Designing a minibinder against a pyridoxamine 5'-phosphate oxidase N-terminal domain-containing protein

The binder covers a surface of strands, loops and neighboring helices, where aromatic and other nonpolar side chains lie among charged ones. This surface belongs to the target, a pyridoxamine 5'-phosphate oxidase N-terminal domain-containing protein from Actinomycetota.

Target sequence: MAANRRELIQMTEDELASFIEEQKSLQVSCIGADGWPHLTTLWFAVVDEKIVFETYTRSQKILNLQRNPNITVLLEDGVVYEKLRGVMIKGKALLDGIPENVERYAKAVMLRNQPEYGEEVLSEAAKQMSLKRTAVIVEPQEIISWDHTKLGGTY

Starting binder sequence: MKRKSLSAADLLDYNHKLVTPKIIKAVAEAIKSPSSGESDEELKKRISEAVDKVDDEFESLLN

The 63-residue binder has two helices, and helix 1 makes most of the contacts. Each trial mutates the parent, meaning the best design so far. Residues belong to the binder unless marked as the target's. All structures and outcomes here are computed predictions, untested by experiment.

What happens with Asp10 to Ser, Val51 to Phe and Glu59 to Arg? The trio is predicted to destabilize the complex greatly. In helix 2, Glu59 forms salt bridges with target Arg58 and Lys132, whereas arginine puts like charge beside that lysine. Repulsion, along with Ser10 nearly losing target Gln60, may outweigh the added reach of Phe51 to target Met129.

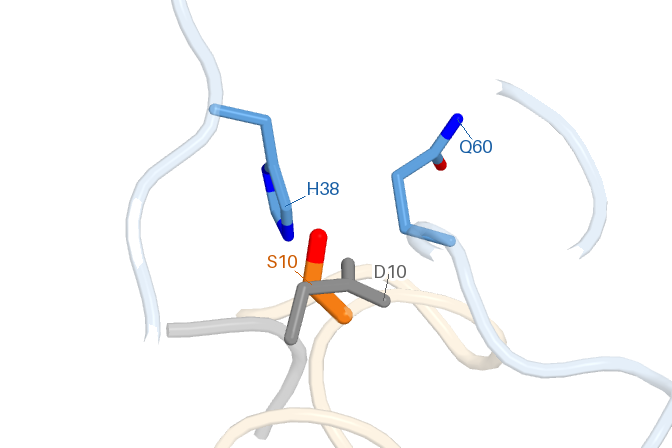
Asp10 to Ser near target His38 and Gln60, with the old side chain gray, the new one orange and target residues blue. Each close-up shows one of several predicted models, with close polar atoms joined by dashes; the text follows the consensus of the predictions, so the two can differ.

How do Arg3 to Ser, Leu11 to Glu, Lys17 to Ala and Ile24 to Leu fare? They are predicted to be neutral, so the parent stays. Positions 3 and 11 make no lasting contact. Ala17 loses a hydrogen bond to target Ser25 and Leu24 loses target Leu122, perhaps offset by new hydrogen bonds from Asp13.

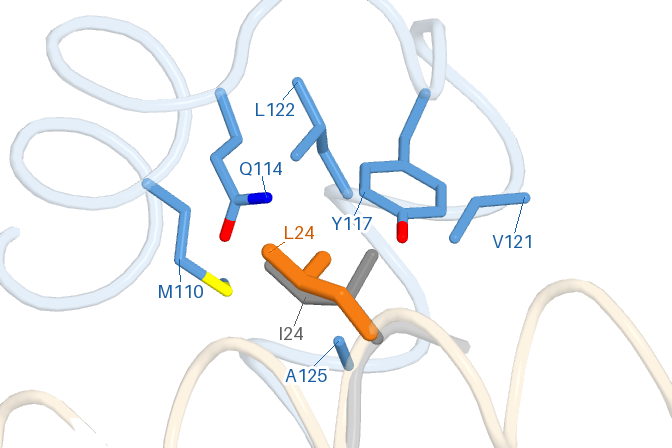
Ile24 to Leu among target Met110, Gln114, Tyr117 and Leu122.

What follows from Asn15 to Glu, Lys25 to Leu, Ile31 to Pro and Phe58 to Met? This design underperforms in silico. Glu15 gains a salt bridge with target Lys61 but brings negative charge to target Glu54, formerly a hydrogen-bond partner. Pro31 gives up target Glu120 and Val121 and may distort helix 1.

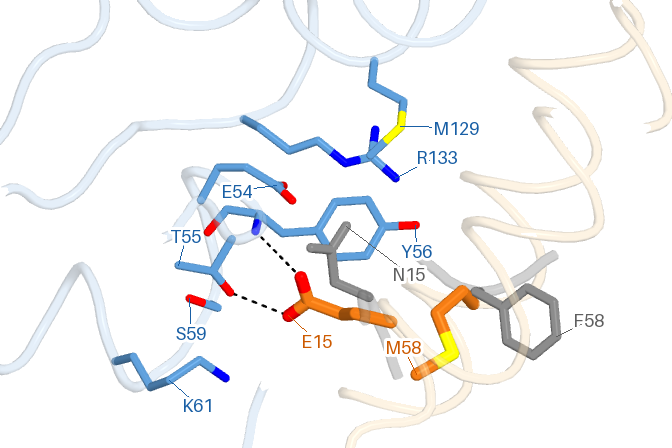
Asn15 to Glu and Phe58 to Met near target Glu54, Tyr56 and Lys61.

What about Ile23 to Leu, Ile31 to Ala and Asp55 to Ser? They are predicted to be strongly deleterious. In the parent, these positions meet target Met129, Val121 and Arg133, respectively, among others. The mutant cannot be placed reliably, so its contacts offer no explanation.

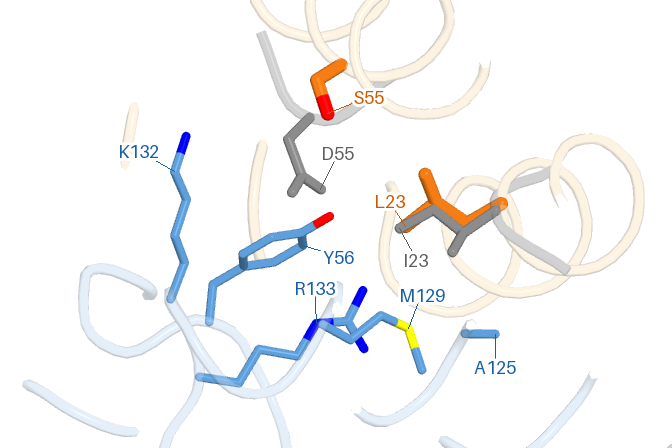
Ile23 to Leu and Asp55 to Ser with target Tyr56, Met129 and Arg133.

How does the parent respond to Thr20 to Leu, Ile31 to Pro and Glu59 to Asp? Severe destabilization of the complex is predicted, and the binder's placement is again uncertain. Thr20 sits against target Trp43, Met110 and Met129, so crowding by leucine is conceivable, as is helix disruption by proline.

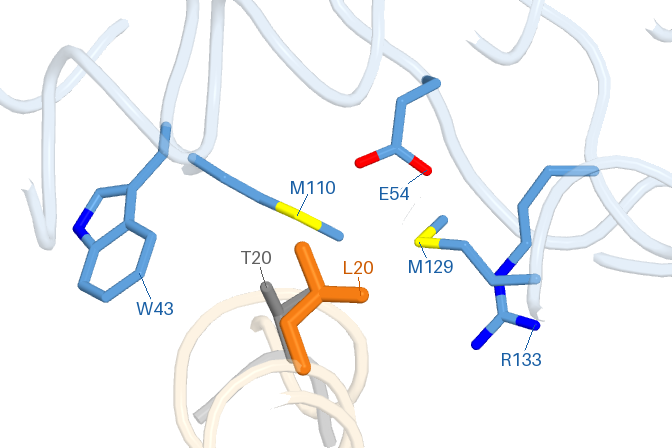
Thr20 to Leu with target Trp43, Met110 and Met129.

What comes of Leu12 to Tyr, His16 to Asp, Asp55 to His and Leu62 to Ala? Together they are predicted to stabilize the complex greatly, and this design becomes the parent. Unlike the leucine it replaces, Tyr12 lies against target Tyr56, Arg58 and Ser59, taking over the patch that position 62 vacates. Asp16 hydrogen-bonds to the backbone of target Trp43, though it sits near the like-charged target Glu54. His55 keeps a hydrogen bond to target Tyr56 but loses the salt bridge to target Arg133. No single mutation can take the credit.

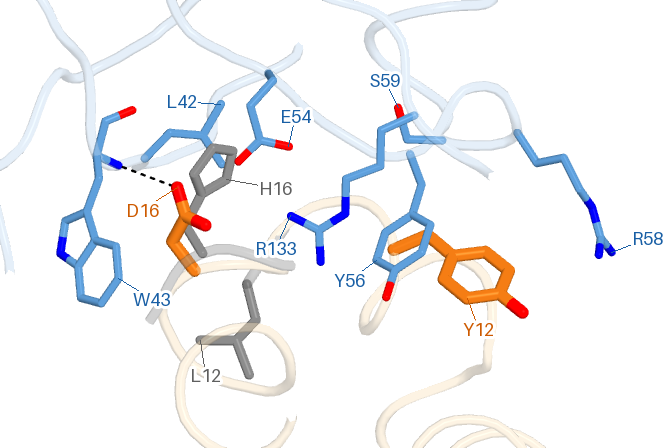
His16 to Asp and Leu12 to Tyr near target Trp43, Glu54, Tyr56 and Arg58.

Where do Tyr12 to Ser, Asn15 to Gln, Asp16 to Trp and His55 to Gln lead? The result underperforms the new parent by a wide margin in silico. Trp16 adds packing, but positions 15, 16 and 55 lose hydrogen bonds to target Thr55, Trp43 and Tyr56, respectively. Bulk seems a poor substitute for these polar links.

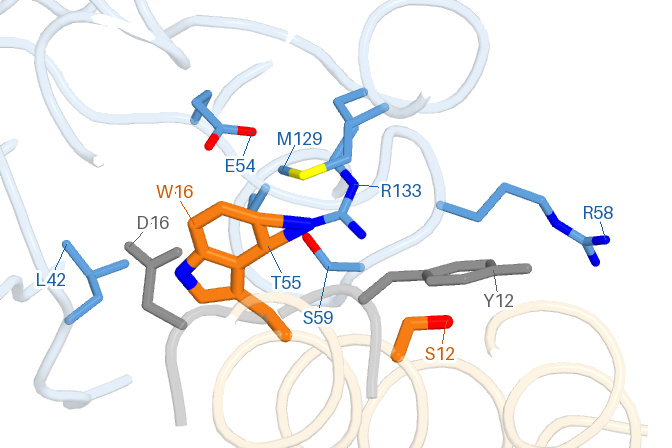
Asp16 to Trp and Tyr12 to Ser near target Leu42, Glu54 and Ser59, with the old binder laid onto the new pose.

What do Tyr14 to Glu, Asp16 to Asn and His55 to Arg do? They are predicted to be highly deleterious. Tyr14 touches target Leu39 and Thr40 on a strand, which glutamate leaves. Arg55 loses target Tyr56 and approaches target Lys132, probably adding repulsion.

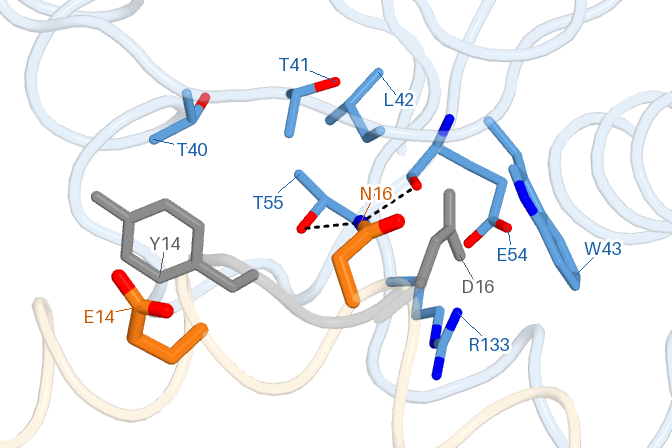
Asp16 to Asn and Tyr14 to Glu near target Thr40, Leu42 and Glu54.

How do Lys17 to Ile, Pro21 to Gln and Pro34 to Arg compare? This set outperforms the parent in silico and is carried forward. Ile17 trades a hydrogen bond to target Ser25 for broader packing across target Thr41, Leu42 and Trp43, a patch that plausibly suits a branched nonpolar side chain. Gln21 still touches target Trp43 and may steady helix 1 by replacing proline, while Arg34 stays off the interface in a loop. Asp16 also gains a salt bridge with target Arg133.

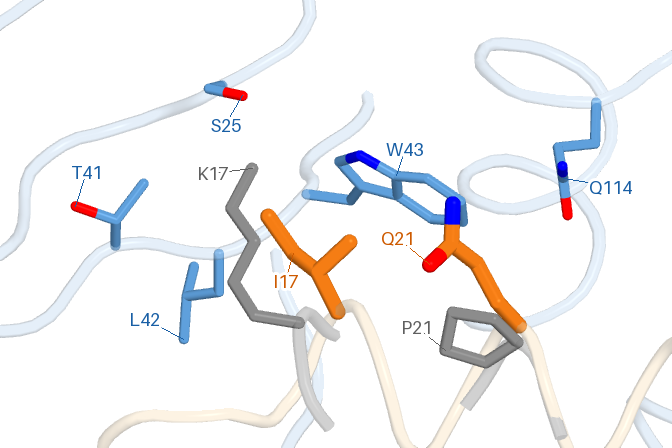
Lys17 to Ile and Pro21 to Gln near target Ser25, Thr41, Leu42 and Trp43.

What is the effect of Asp13 to Ala, Gln21 to Glu, Ile23 to Leu and Ile47 to Phe? They are predicted to destabilize the complex sharply. Asp13 hydrogen-bonds to the backbone of target Gln60 and Lys61 and pairs with that lysine's charge. Alanine does none of this, a likely cause since positions 23 and 47 keep their partners.

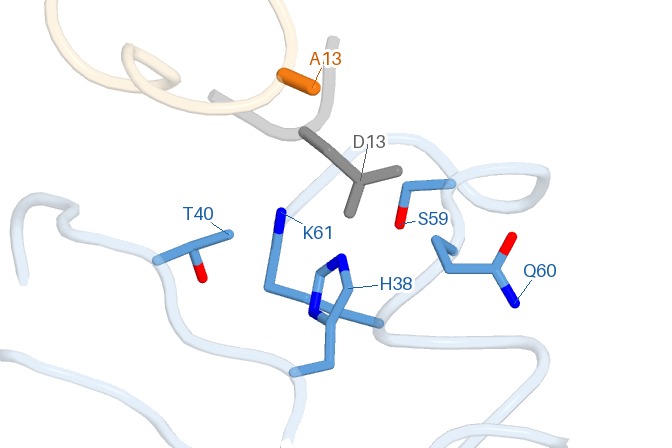
Asp13 to Ala near target His38, Gln60 and Lys61.

And Leu11 to Val, Gln21 to Lys, Lys44 to Arg and His55 to Glu? The predicted effect is neutral, and the parent is retained. Glu55 preserves the hydrogen bond to target Tyr56 and forms a salt bridge with target Lys132, suggesting that an acid can stand in for histidine. Lys21 still meets target Trp43.

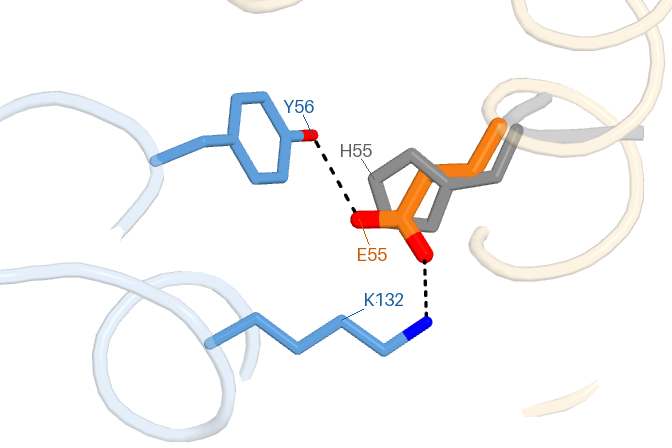
His55 to Glu beside target Tyr56 and Lys132.

What results from Asp13 to His, Tyr14 to Trp, Thr20 to Gly and Ile47 to His? In silico, the design underperforms badly. His13 loses the aspartate's whole network. Gly20 has no side chain to fill the space by target Trp43 and Met110 or to hydrogen-bond with target Arg133. Both losses probably matter.

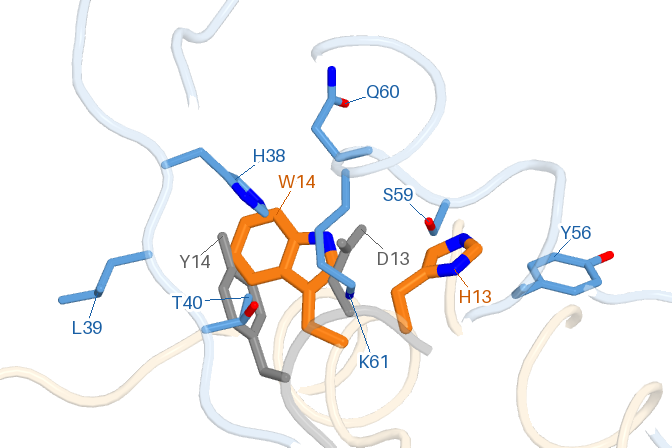
Asp13 to His and Tyr14 to Trp near target His38, Thr40 and Lys61.

How does a trial of Tyr14 to Asn, Ile17 to Trp, Ile24 to Met and Ile31 to His turn out? It is predicted to be severely deleterious. Met24 keeps its neighbors, but Asn14 leaves target His38 and Thr40, Trp17 retains only target Trp43, and His31 loses target Val121. Thinner packing along helix 1 may be responsible.

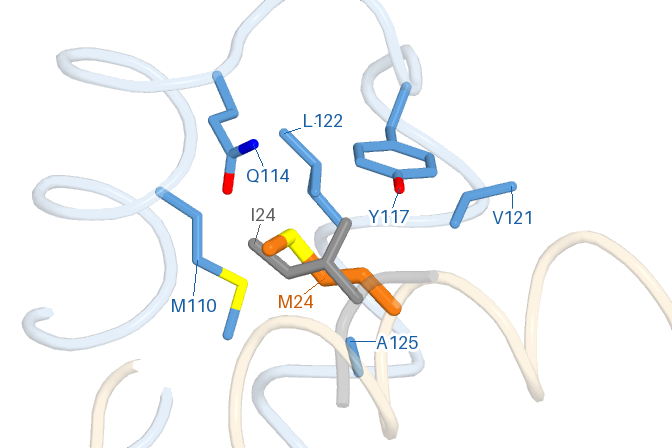
Ile24 to Met among target Met110, Tyr117 and Leu122.

What happens with Ala8 to Leu, Val19 to Ile and Val27 to Thr? The design ties with the parent in silico and is not kept. Ile19 still rests on target Tyr56, and Thr27, shaped much like valine, keeps target Val121, Glu124 and Ala125. Leu8 only grazes target Arg58.

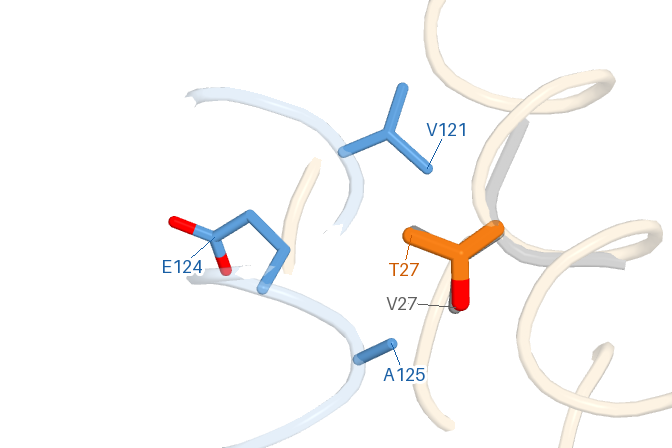
Val27 to Thr beside target Val121, Glu124 and Ala125.

What of Tyr14 to Asn, Asp16 to Pro, Ile17 to Leu and Ser48 to Thr? These mutations are predicted to destabilize the complex greatly. Pro16 forfeits the hydrogen bond to target Thr55 and the salt bridge to target Arg133, and may bend the helix. Leu17 loses target Thr41 and Leu42, hinting that shape matters as well as nonpolar character.

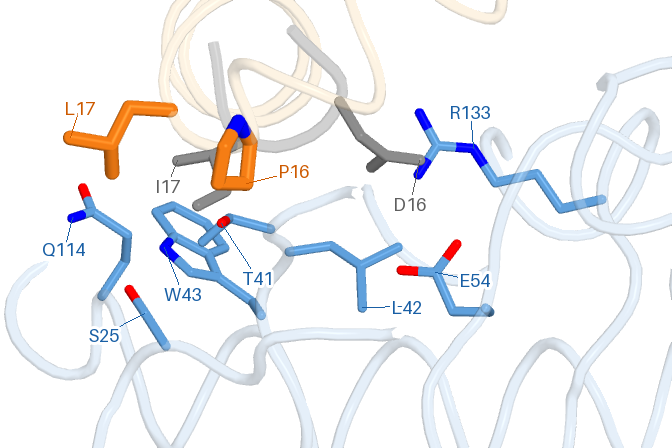
Asp16 to Pro and Ile17 to Leu near target Thr41, Leu42, Trp43 and Arg133.

How do Tyr12 to Ile, Tyr14 to Phe, Gln21 to Met and Lys44 to Arg perform? They are predicted to be neutral, leaving the parent in place. Ile12 holds on to target Tyr56, and Met21 extends to target Gln114 and Tyr117. Phe14 keeps target Thr40 without the hydrogen bond to target His38, so the ring may matter more than the hydroxyl.

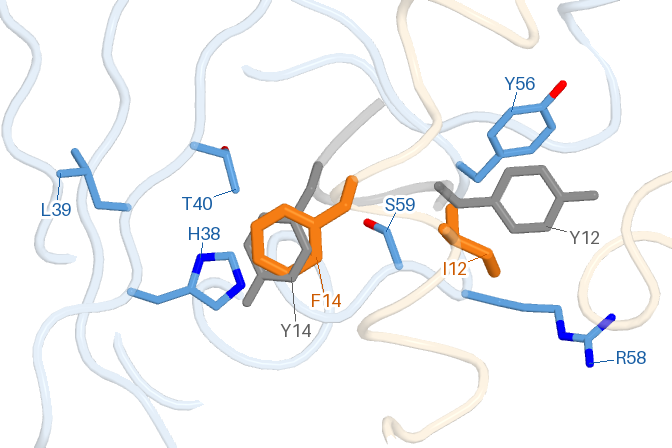
Tyr12 to Ile and Tyr14 to Phe near target His38, Thr40 and Tyr56.

What follows from Tyr12 to Arg, Ile17 to Phe, Ser48 to Gly and His55 to Gln? The combination is predicted to be deleterious. Arg12 touches more of the target but brings like charge near target Arg58. Phe17 keeps only target Trp43, and Gln55 drops the hydrogen bond to target Tyr56. Any of these could contribute.

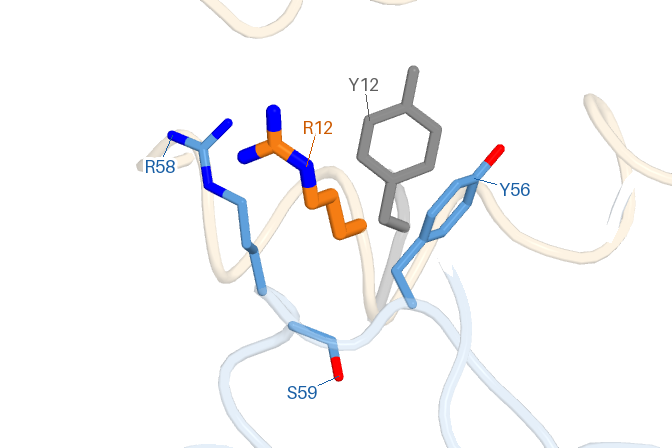
Tyr12 to Arg beside target Tyr56, Arg58 and Ser59.

Where do Gln21 to Phe, Ile23 to Met and Ile24 to Leu lead? This variant underperforms in silico. Phe21 leaves target Trp43 and Leu24 leaves target Leu122, both meeting target Gln114 instead, while Met23 adds target Gln128. Leu24 also appears in an earlier neutral trial, so the contacts do not settle the cause.

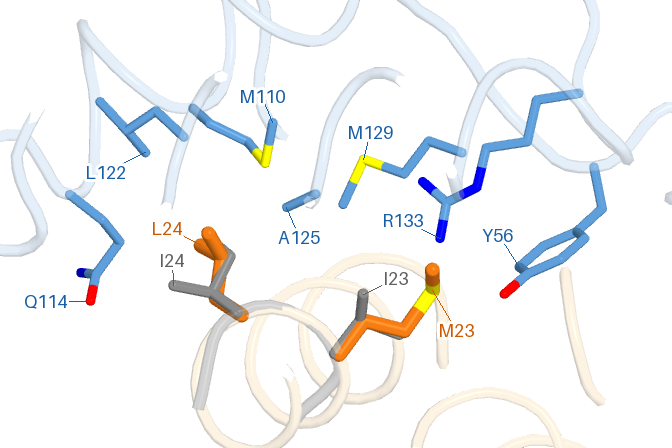
Ile24 to Leu and Ile23 to Met near target Met110, Gln114, Leu122 and Met129.

The best design carries Leu12 to Tyr, His16 to Asp, Lys17 to Ile, Pro21 to Gln, Pro34 to Arg, Asp55 to His and Leu62 to Ala. It far outperforms the start in silico, and its interface is predicted with confidence.

Final binder sequence: MKRKSLSAADLYDYNDILVTQKIIKAVAEAIKSRSSGESDEELKKRISEAVDKVHDEFESLAN

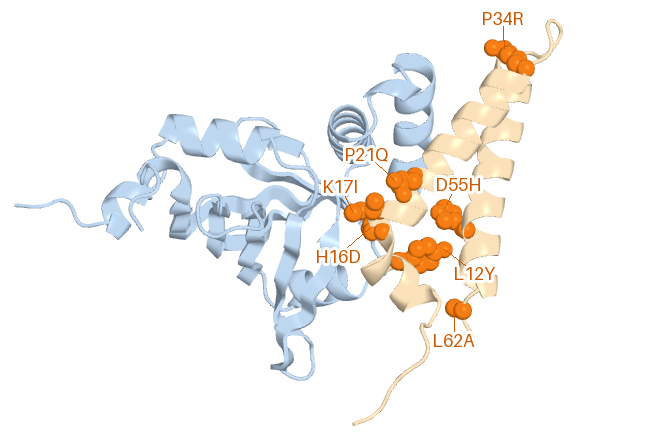
The final complex, with the target pale blue, the binder pale orange and side chains that differ from the start as orange spheres.

The predictions favor a binder whose first helix combines polar anchors with fitted packing, although every trial changes several residues and individual roles remain inferences. The anchors are Asp13, facing target Gln60 and Lys61, and Asp16, facing target Thr55 and Arg133. Around them, the favored side chains are tyrosine or isoleucine at 12, tyrosine or phenylalanine at 14, isoleucine at 17 and threonine at 20. Ile23, Ile24, Val27 and Ile31 cover the target's helical surface, with threonine tolerated at 27. On helix 2, histidine or glutamate at 55 supplies a hydrogen bond to target Tyr56.

The same predictions argue against replacing Asp13 or Ile31, removing the ring at 14, putting leucine or an aromatic residue at 17, adding proline to helix 1, or placing arginine beside target Arg58 or Lys132.